# Mutating a minibinder against an Activator of Hsp90 ATPase-like protein

The surface this binder covers combines loops, strands and a helix, with exposed phenylalanines lying among acidic and polar side chains. It belongs to an Activator of Hsp90 ATPase-like protein from Bacteroidota, possibly one domain of the full protein. All structures and changes in binding here come from computation, not experiment.

Target: MNELTFEINSNEEIWELFDKDLNIIFIHKFLPNEVIKWWKTDLKTQNGTEFKNLSVRQMEMDVQTDLNGLKKILELNTNQLRIYQFEKPVSDTLEIERLPEKNRDLILKQNGLKHFFFVDFEFVTIGSFESEFINGIEHNPKFENRIAERKRILTKQKTGYNNV

Starting binder, 86 residues: MDFFDALIDEAIRLFPGAEDKVRQFARDNADYMRKNLNSGSKYYVYQAANKFMKFLKRTAKFDTAQLFGMAQFMKRYMDEHVFPGQ

The two are predicted to dock like this:
């Protein structure tokens, strides 16, 4: 799976990068307390989007939604988001965030995963099983310089803090 | 040395030119930052970490390399010292 990482100034910047043909969106929000109240009252009632609240735990929230719901969640500009685009419906019993690391990519691919977008701090990491999707982002005039800058940073760094 | 002290030291190491702004942030936010970073709760720890990263980017004007290094430092520190084995 090919991956890109680059700096973003807001979550809304990456809206244009999502595959608009894929309307099945799974979102894992780590630390949901800042959004749970808004999600339950404002997001569900405002856009008519069908949300499936798959689980809520003290530190985590899993939601299944569509592109309209995704756009609204990006507008919250919250952090520690894991966003997944699927080509087919995802079973309510598939625990995406608890898959064994050894077989995670295989299980996700078999269940129709196409792309993921992980927002963490000031950065997004984008992965895809489709190399042309990643190539399209690498040549997007808005982001290509940020992607190139990140590659230069990695080339210059001889050592980092433990990033394994 | 506590987690907040480690964050301040690493920020100044990554961007020495921002030292005055980073130390001013520390004076203005010490009680909030230490309360949350020492809480034992992932929720409050990440809330404080997110506040610090926003300050570094928006006010202290850390560049992309400095922000990336700081994010990696925070994750490593949390994995090794705050929430080991999680």
């Amino acid at each position: 799976m090919n991956e890109l990482t680059f700096e973003i100034n807001s979550n809304e910047e990456i809206w244009e990068l999502f595959d608009k043909d894929l309307n099945i969106i799974f979102i894992h929000k780590f630390l949901p307390n800042e959004v749970i109240k808004w999600w339950k009252t404002d997001l569900k009632t405002q856009n008519g989007t069908e949300f499936k609240n798959l689980s809520v735990r003290q530190m985590e929230m899993d939601v299944q939604t569509d592109l309209n719901g995704l756009k609204k969640i990006l507008e919250l500009n919250t952090n520690q988001l894991r966003i997944y685009q699927f080509e087919k419906p995802v079973s309510d019993t598939l625990e995406i965030e608890r898959l064994p690391e050894k077989n995670r990519d295989l299980i996700l691919k078999q269940n129709g995963l196409k792309h993921f977008f992980f927002v963490d701090f000031e950065f997004v990491t984008i992965g895809s099983f489709e190399s042309e999707f990643i190539n399209g982002i690498e040549h997007n005039p808005k982001f290509e310089n940020r992607i190139a800058e990140r590659k230069r940073i990695l080339t210059k760094q001889k050592t980092g803090y433990n990033n394994v | 040395m506590d987690f907040f002290d480690a964050l301040i030291d690493e920020a100044i190491r990554l961007f020495p030119g921002a030292e005055d702004k980073v130390r001013q942030f520390a004076r203005d936010n010490a009680d909030y930052m230490r309360k949350n970073l020492n809480s034992g709760s992932k929720y409050y720890v990440y809330q404080a970490a997110n506040k610090f990263m926003k300050f570094l980017k928006r006010t202290a004007k850390f560049d992309t390399a400095q922000l990336f290094g700081m994010a990696q430092f925070m994750k490593r520190y949390m994995d090794e010292h705050v929430f080991p084995g999680q």

The binder's third helix initially runs from the target's Phe30 past Phe121 to Glu7, while its fourth meets the target's Asp120, Phe121, Phe123 and Ile153. Each trial is built on and compared with the incumbent, the best design so far. Residues belong to the binder unless marked as the target's.

## Trial 1: Met53Phe + Thr64Val + Leu67Ala

Predicted affinity falls sharply, and no reliable complex emerges. In the incumbent, Met53 rests on target Phe121, Leu67 covers target Phe123, and Thr64 hydrogen-bonds to target Glu7. Valine lacks the hydroxyl for that bond and alanine offers less nonpolar surface, so either could contribute.

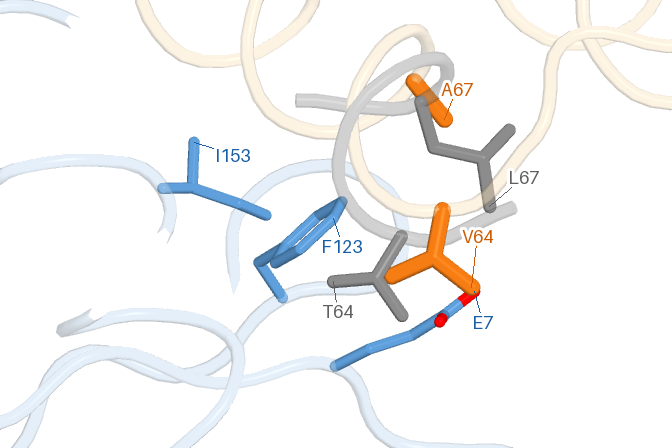
Thr64Val and Leu67Ala beside target Glu7, Phe123 and Ile153, with old side chains gray, new ones orange and target residues blue. Each close-up shows one of several predicted models, with close polar atoms joined by dashes; the description keeps to bonds found in a majority of the models.

## Trial 2: Ala71Leu + Met74Val + Lys75His

This variant ranks higher and becomes the incumbent. On the fourth helix, Ala71 only grazes target Phe121, whereas leucine lies against both target Phe121 and Phe123, plausibly filling space between the rings. Val74 still touches target Phe121, and His75 replaces a salt bridge to target Asp120 with a hydrogen bond. Elsewhere, Lys54 gains a salt bridge to target Glu122. No mutation can be credited alone.

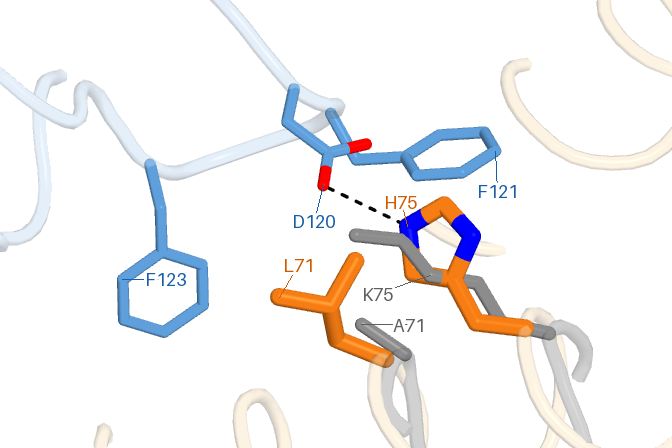
Lys75His and Ala71Leu with target Asp120, Phe121 and Phe123.

## Trial 3: Lys57Ala + Leu71Arg

The pair is computed to be strongly unfavorable, leaving the binder's placement uncertain. Lys57, on the third helix, forms salt bridges with target Glu7 and Glu122 and hydrogen-bonds to target Asn9 and the Ile8 backbone. Alanine can do none of this, and Arg71 would bring charge between the target's phenylalanines.

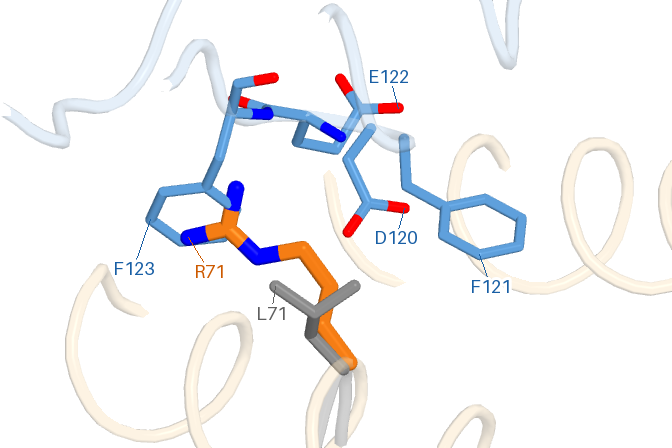
Leu71Arg, overlaid on the incumbent's pose, near target Asp120, Phe121, Glu122 and Phe123.

## Trial 4: Lys42Met + Lys57Tyr + Phe68Trp

The design ranks far lower, without a dependable pose. Tyr57 cannot supply the positive charge that suits the target's glutamates, a likely cost. Trp68 also enlarges a ring already against target Phe123 and Arg150, while Met42 removes the charge from a residue touching target Phe30.

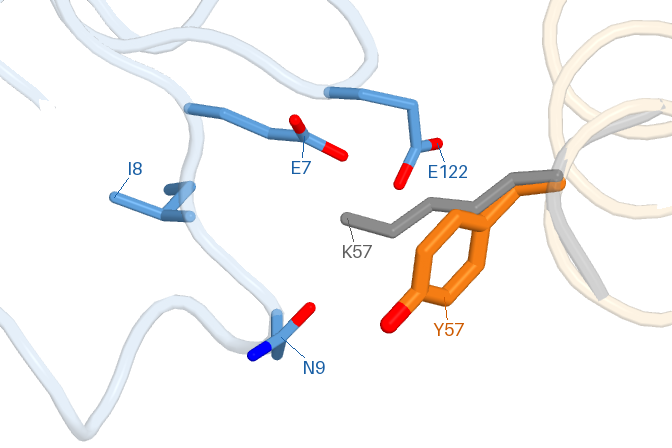
Lys57Tyr, overlaid on the incumbent's pose, among target Glu7, Ile8, Asn9 and Glu122.

## Trial 5: Asn50Tyr + Phe68Thr + His75Val

Predicted affinity drops steeply, and the docking is unresolved. Asn50 hydrogen-bonds to target Asn79 beside Phe121, where tyrosine may be too bulky. Thr68 would cover less of target Phe123, and Val75 cannot hydrogen-bond to target Asp120.

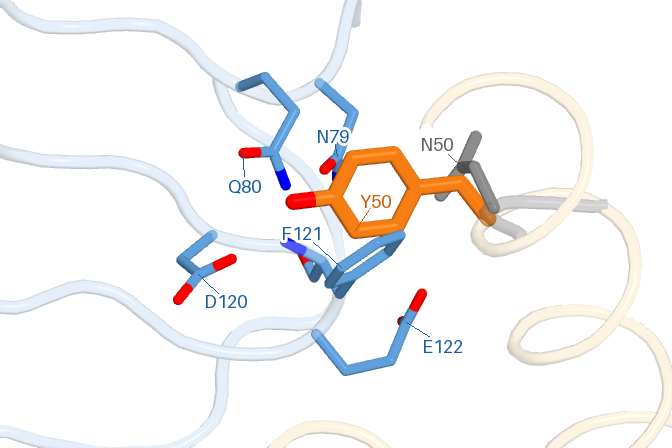
Asn50Tyr, overlaid on the incumbent's pose, near target Asn79, Gln80 and Phe121.

## Trial 6: Gln24Arg + Tyr44Arg + His75Glu

These mutations are computed to be highly unfavorable and give no trustworthy complex. Glu75 would face target Asp120, probably turning a hydrogen bond into repulsion. Arg44 replaces a ring that leans on target Met59. Gln24, on the second helix, has no lasting target contact to lose.

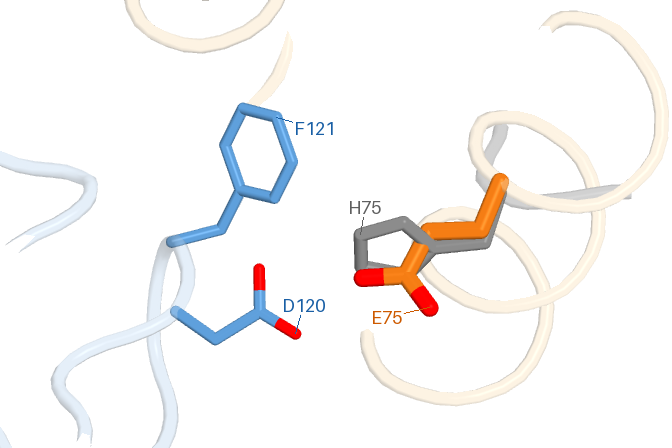
His75Glu, overlaid on the incumbent's pose, beside target Asp120 and Phe121.

## Trial 7: Tyr46Lys + Gln72Arg

The variant ranks much lower, with no settled binding mode. Tyr46, on the third helix, nestles against target Phe30, Gln80 and Phe121, and lysine is probably a poor substitute for its flat ring. Arg72 may also disturb the hydrogen bond from Gln72 to target Gln157.

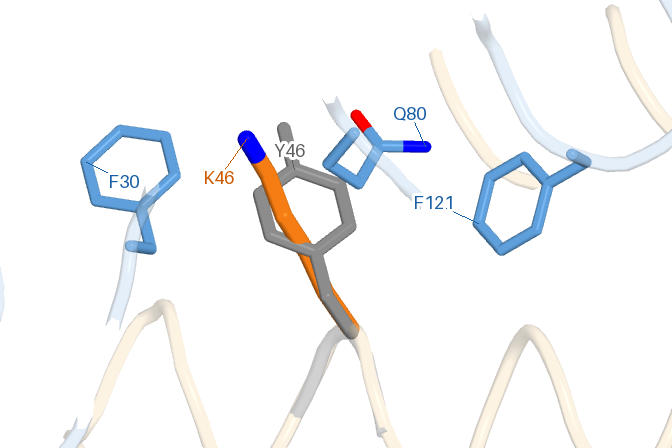
Tyr46Lys, overlaid on the incumbent's pose, with target Phe30, Gln80 and Phe121.

## Trial 8: Ala49Thr + Ala65Gly

A large fall in predicted affinity follows, and the pose becomes unreliable. Ala49 touches target Phe121, and Ala65 touches target Ile153. Threonine brings a hydroxyl to a nonpolar contact, glycine removes the contacting methyl, and both tend to form helices less readily than alanine.

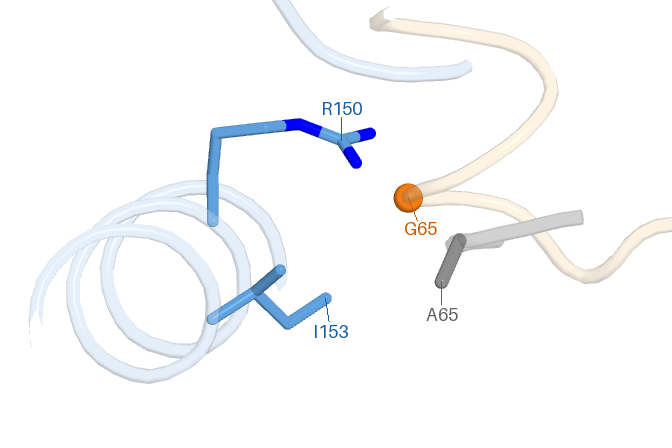
Ala65Gly near target Arg150 and Ile153.

## Trial 9: Asn50Glu + Lys54Gln + Ala65Gly

This combination ranks far lower and finds no convincing position on the target. Gln54 cannot keep the salt bridge to target Glu122, and Glu50 adds negative charge near an already acidic loop. Gly65 again removes the methyl facing target Ile153, so the causes cannot be separated.

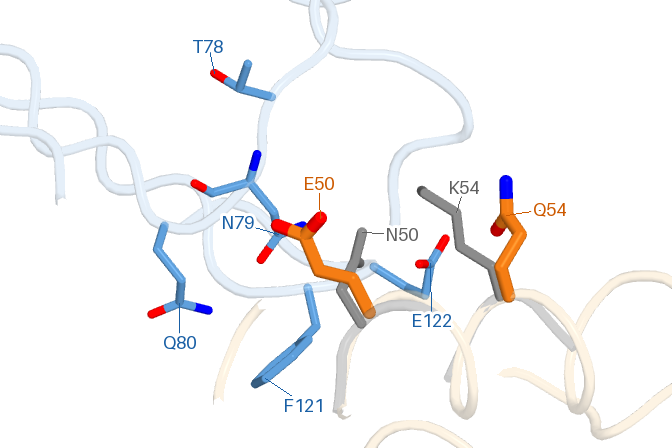
Asn50Glu and Lys54Gln, overlaid on the incumbent's pose, near target Asn79, Phe121 and Glu122.

## Trial 10: Tyr43Ile + Phe68Gln

Predicted affinity falls heavily, with no clear pose. Tyr43 spreads across target Phe30, Leu31, Pro32 and Met59, a patch that the shorter, branched isoleucine may fit poorly. Gln68 puts a polar amide where a nonpolar ring meets target Phe123.

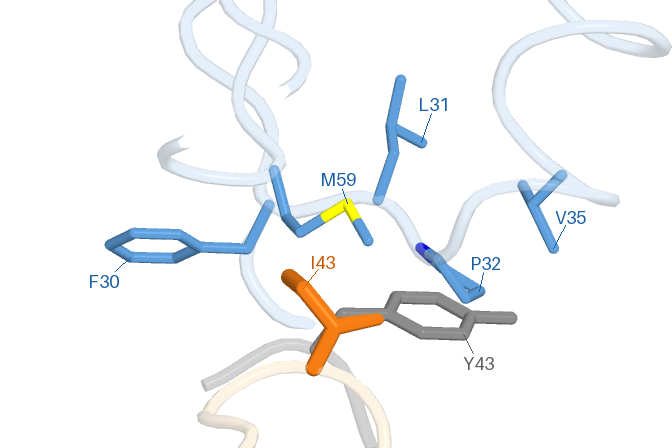
Tyr43Ile with target Phe30, Leu31, Pro32 and Met59.

## Trial 11: Lys57Glu + Gln72Tyr

The result is computed to be very unfavorable, and the complex is poorly defined. Glu57 reverses the charge between target Glu7 and Glu122, so repulsion is likely. Tyr72 also replaces the amide that hydrogen-bonds to target Gln157.

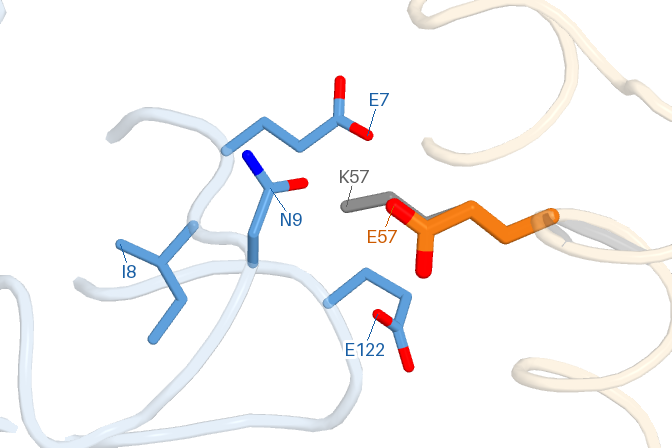
Lys57Glu, overlaid on the incumbent's pose, among target Glu7, Ile8, Asn9 and Glu122.

## Trial 12: Ser41Asn + Ala49Leu

Predicted affinity rises, and both mutations carry forward. Loop residue 41 only brushes target Met59, before and after. Leu49 keeps alanine's contact with target Phe121 but offers more nonpolar surface and, unlike threonine, suits a helix. It is the likelier contributor, though not tested alone. The gain comes even as Val74 loses touch with target Phe121 and Tyr43 with target Phe30.

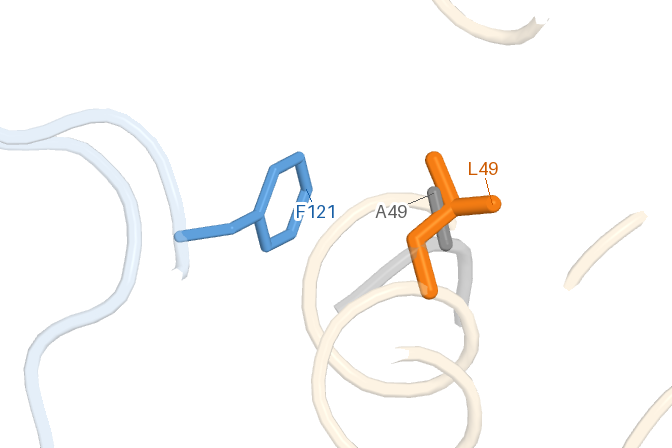
Ala49Leu beside target Phe121.

## Trial 13: Leu71Ala + His75Lys

This variant ranks much lower and lacks a credible pose. Both mutations restore starting residues, now in a changed background. Leu71 lies against target Asp120, Phe121 and Phe123, so alanine probably leaves a gap. Lysine could in principle still pair with target Asp120, which points tentatively to position 71.

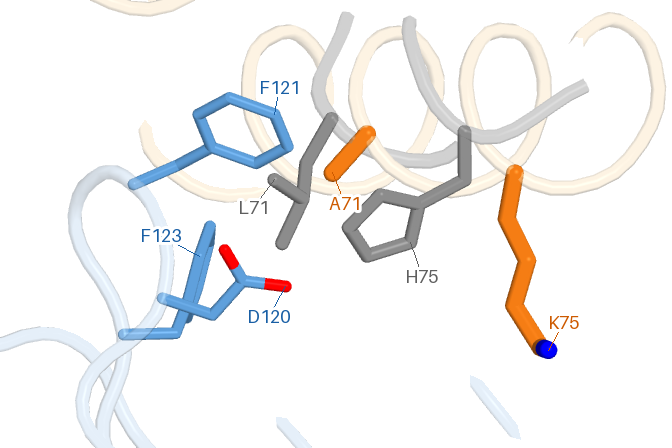
Leu71Ala and His75Lys with target Asp120, Phe121 and Phe123.

## Trial 14: Phe68Met + Met70Phe

The pair is computed to be favorable and gives the new incumbent. Met68 keeps phenylalanine's contacts with target Phe123, Arg150 and Ile153 and also reaches Leu154. A flexible, nonpolar chain may follow the target's helix better than a rigid ring. Neither residue at position 70 steadily touches the target, so any effect there is presumably indirect.

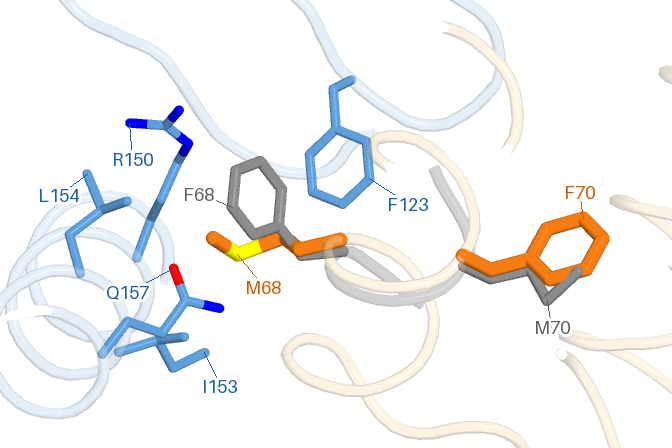
Phe68Met and Met70Phe near target Phe123, Arg150, Ile153 and Leu154.

## Trial 15: Tyr46Trp + Thr64Tyr

Predicted affinity plunges, and the binder has no well-defined placement. Thr64 hydrogen-bonds to target Glu7 while tucked against Phe123, Glu149 and Ile153, and tyrosine probably cannot put its hydroxyl in the same spot. Trp46 may likewise crowd target Gln80 and Phe121.

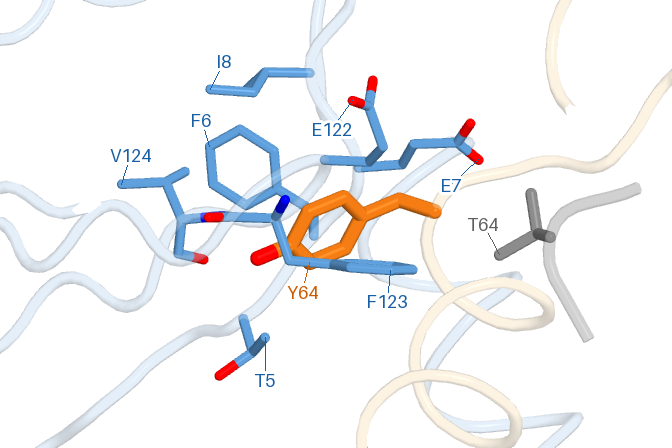
Thr64Tyr, overlaid on the incumbent's pose, near target Glu7, Glu122 and Phe123.

## Trial 16: Tyr46Ser + Asn50Tyr + Lys54Tyr

The design ranks far lower, with its pose in doubt. Ser46 removes the ring against target Gln80 and Phe121, Tyr50 adds bulk beside target Asn79, and Tyr54 forfeits the salt bridge to target Glu122. Any of these third-helix changes could be responsible.

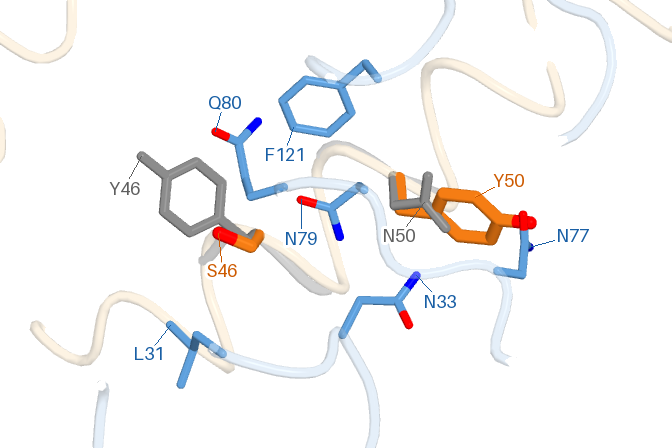
Asn50Tyr and Tyr46Ser, overlaid on the incumbent's pose, near target Asn79, Gln80 and Phe121.

## Trial 17: Lys42Arg + Tyr43Leu

Predicted affinity falls, and the incumbent stays. Lys42 now forms a salt bridge with target Glu60, whereas arginine only skims target Phe30. Leu43 keeps tyrosine's contacts with target Leu31 and Pro32 and adds Phe30 and Met59. Wider contact may not make up for the lost salt bridge or ring.

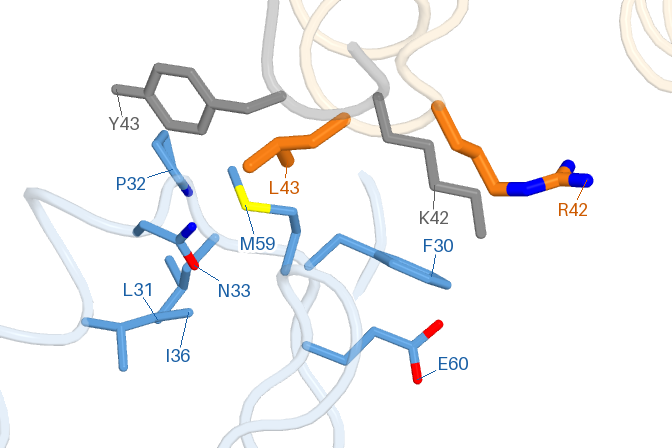
Tyr43Leu and Lys42Arg with target Phe30, Leu31, Pro32, Met59 and Glu60.

## Trial 18: Met68Phe + His81Lys

This variant ranks lower. Phe68 still meets target Phe123 and Arg150 but loses methionine's contacts with target Ile153 and Leu154. Position 81 makes no sustained target contact either way. Together with trial 14, this suggests a preference for methionine, although each comparison includes a second mutation.

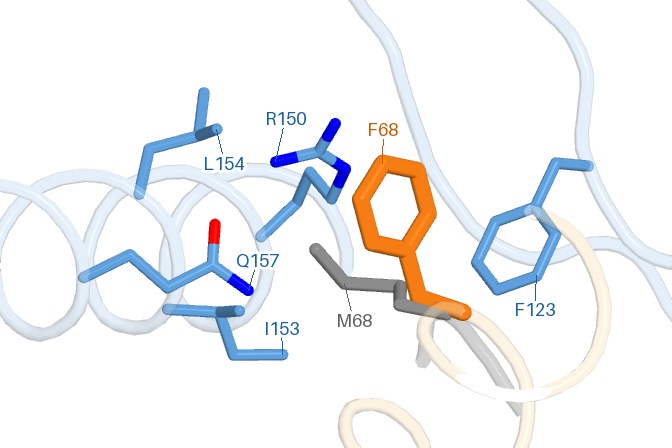
Met68Phe beside target Phe123, Arg150, Ile153 and Leu154.

## What this target wants from a binder

The best design comes from trial 14 and carries Ser41Asn + Ala49Leu + Phe68Met + Met70Phe + Ala71Leu + Met74Val + Lys75His. It ranks far higher than the start, and its interface is predicted with confidence.

Final binder: MDFFDALIDEAIRLFPGAEDKVRQFARDNADYMRKNLNSGNKYYVYQALNKFMKFLKRTAKFDTAQLMGFLQFVHRYMDEHVFPGQ

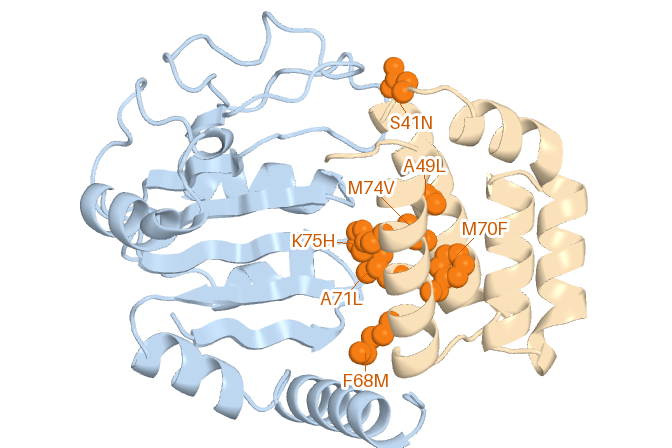
The final complex, with the target pale blue, the binder pale orange and side chains that differ from the start as orange spheres.

The predictions favor close, largely nonpolar packing around the target's Phe121 and Phe123. Tyr46, Leu49, Asn50 and Met53 surround the first ring, Leu67 and Met68 cover the second, and Leu71 spans both. Met68 and Ala65 extend this packing onto the target's helix, while Tyr43 rests on target Leu31 and Pro32.

Around that core, the predictions favor partners for the target's acidic residues: Lys57 for Glu7 and Glu122, Lys54 for Glu122, and Lys42 for Glu60. Thr64 and His75 supply hydrogen bonds to target Glu7 and Asp120.

Because mutations always come in groups, the cautions are inferences. The predictions argue against losing the positive charge at 57, placing acids near the target's carboxylates, replacing Tyr46, putting tyrosine at 50 or 64 or glycine at 65, and using small, polar or charged side chains at 68 and 71.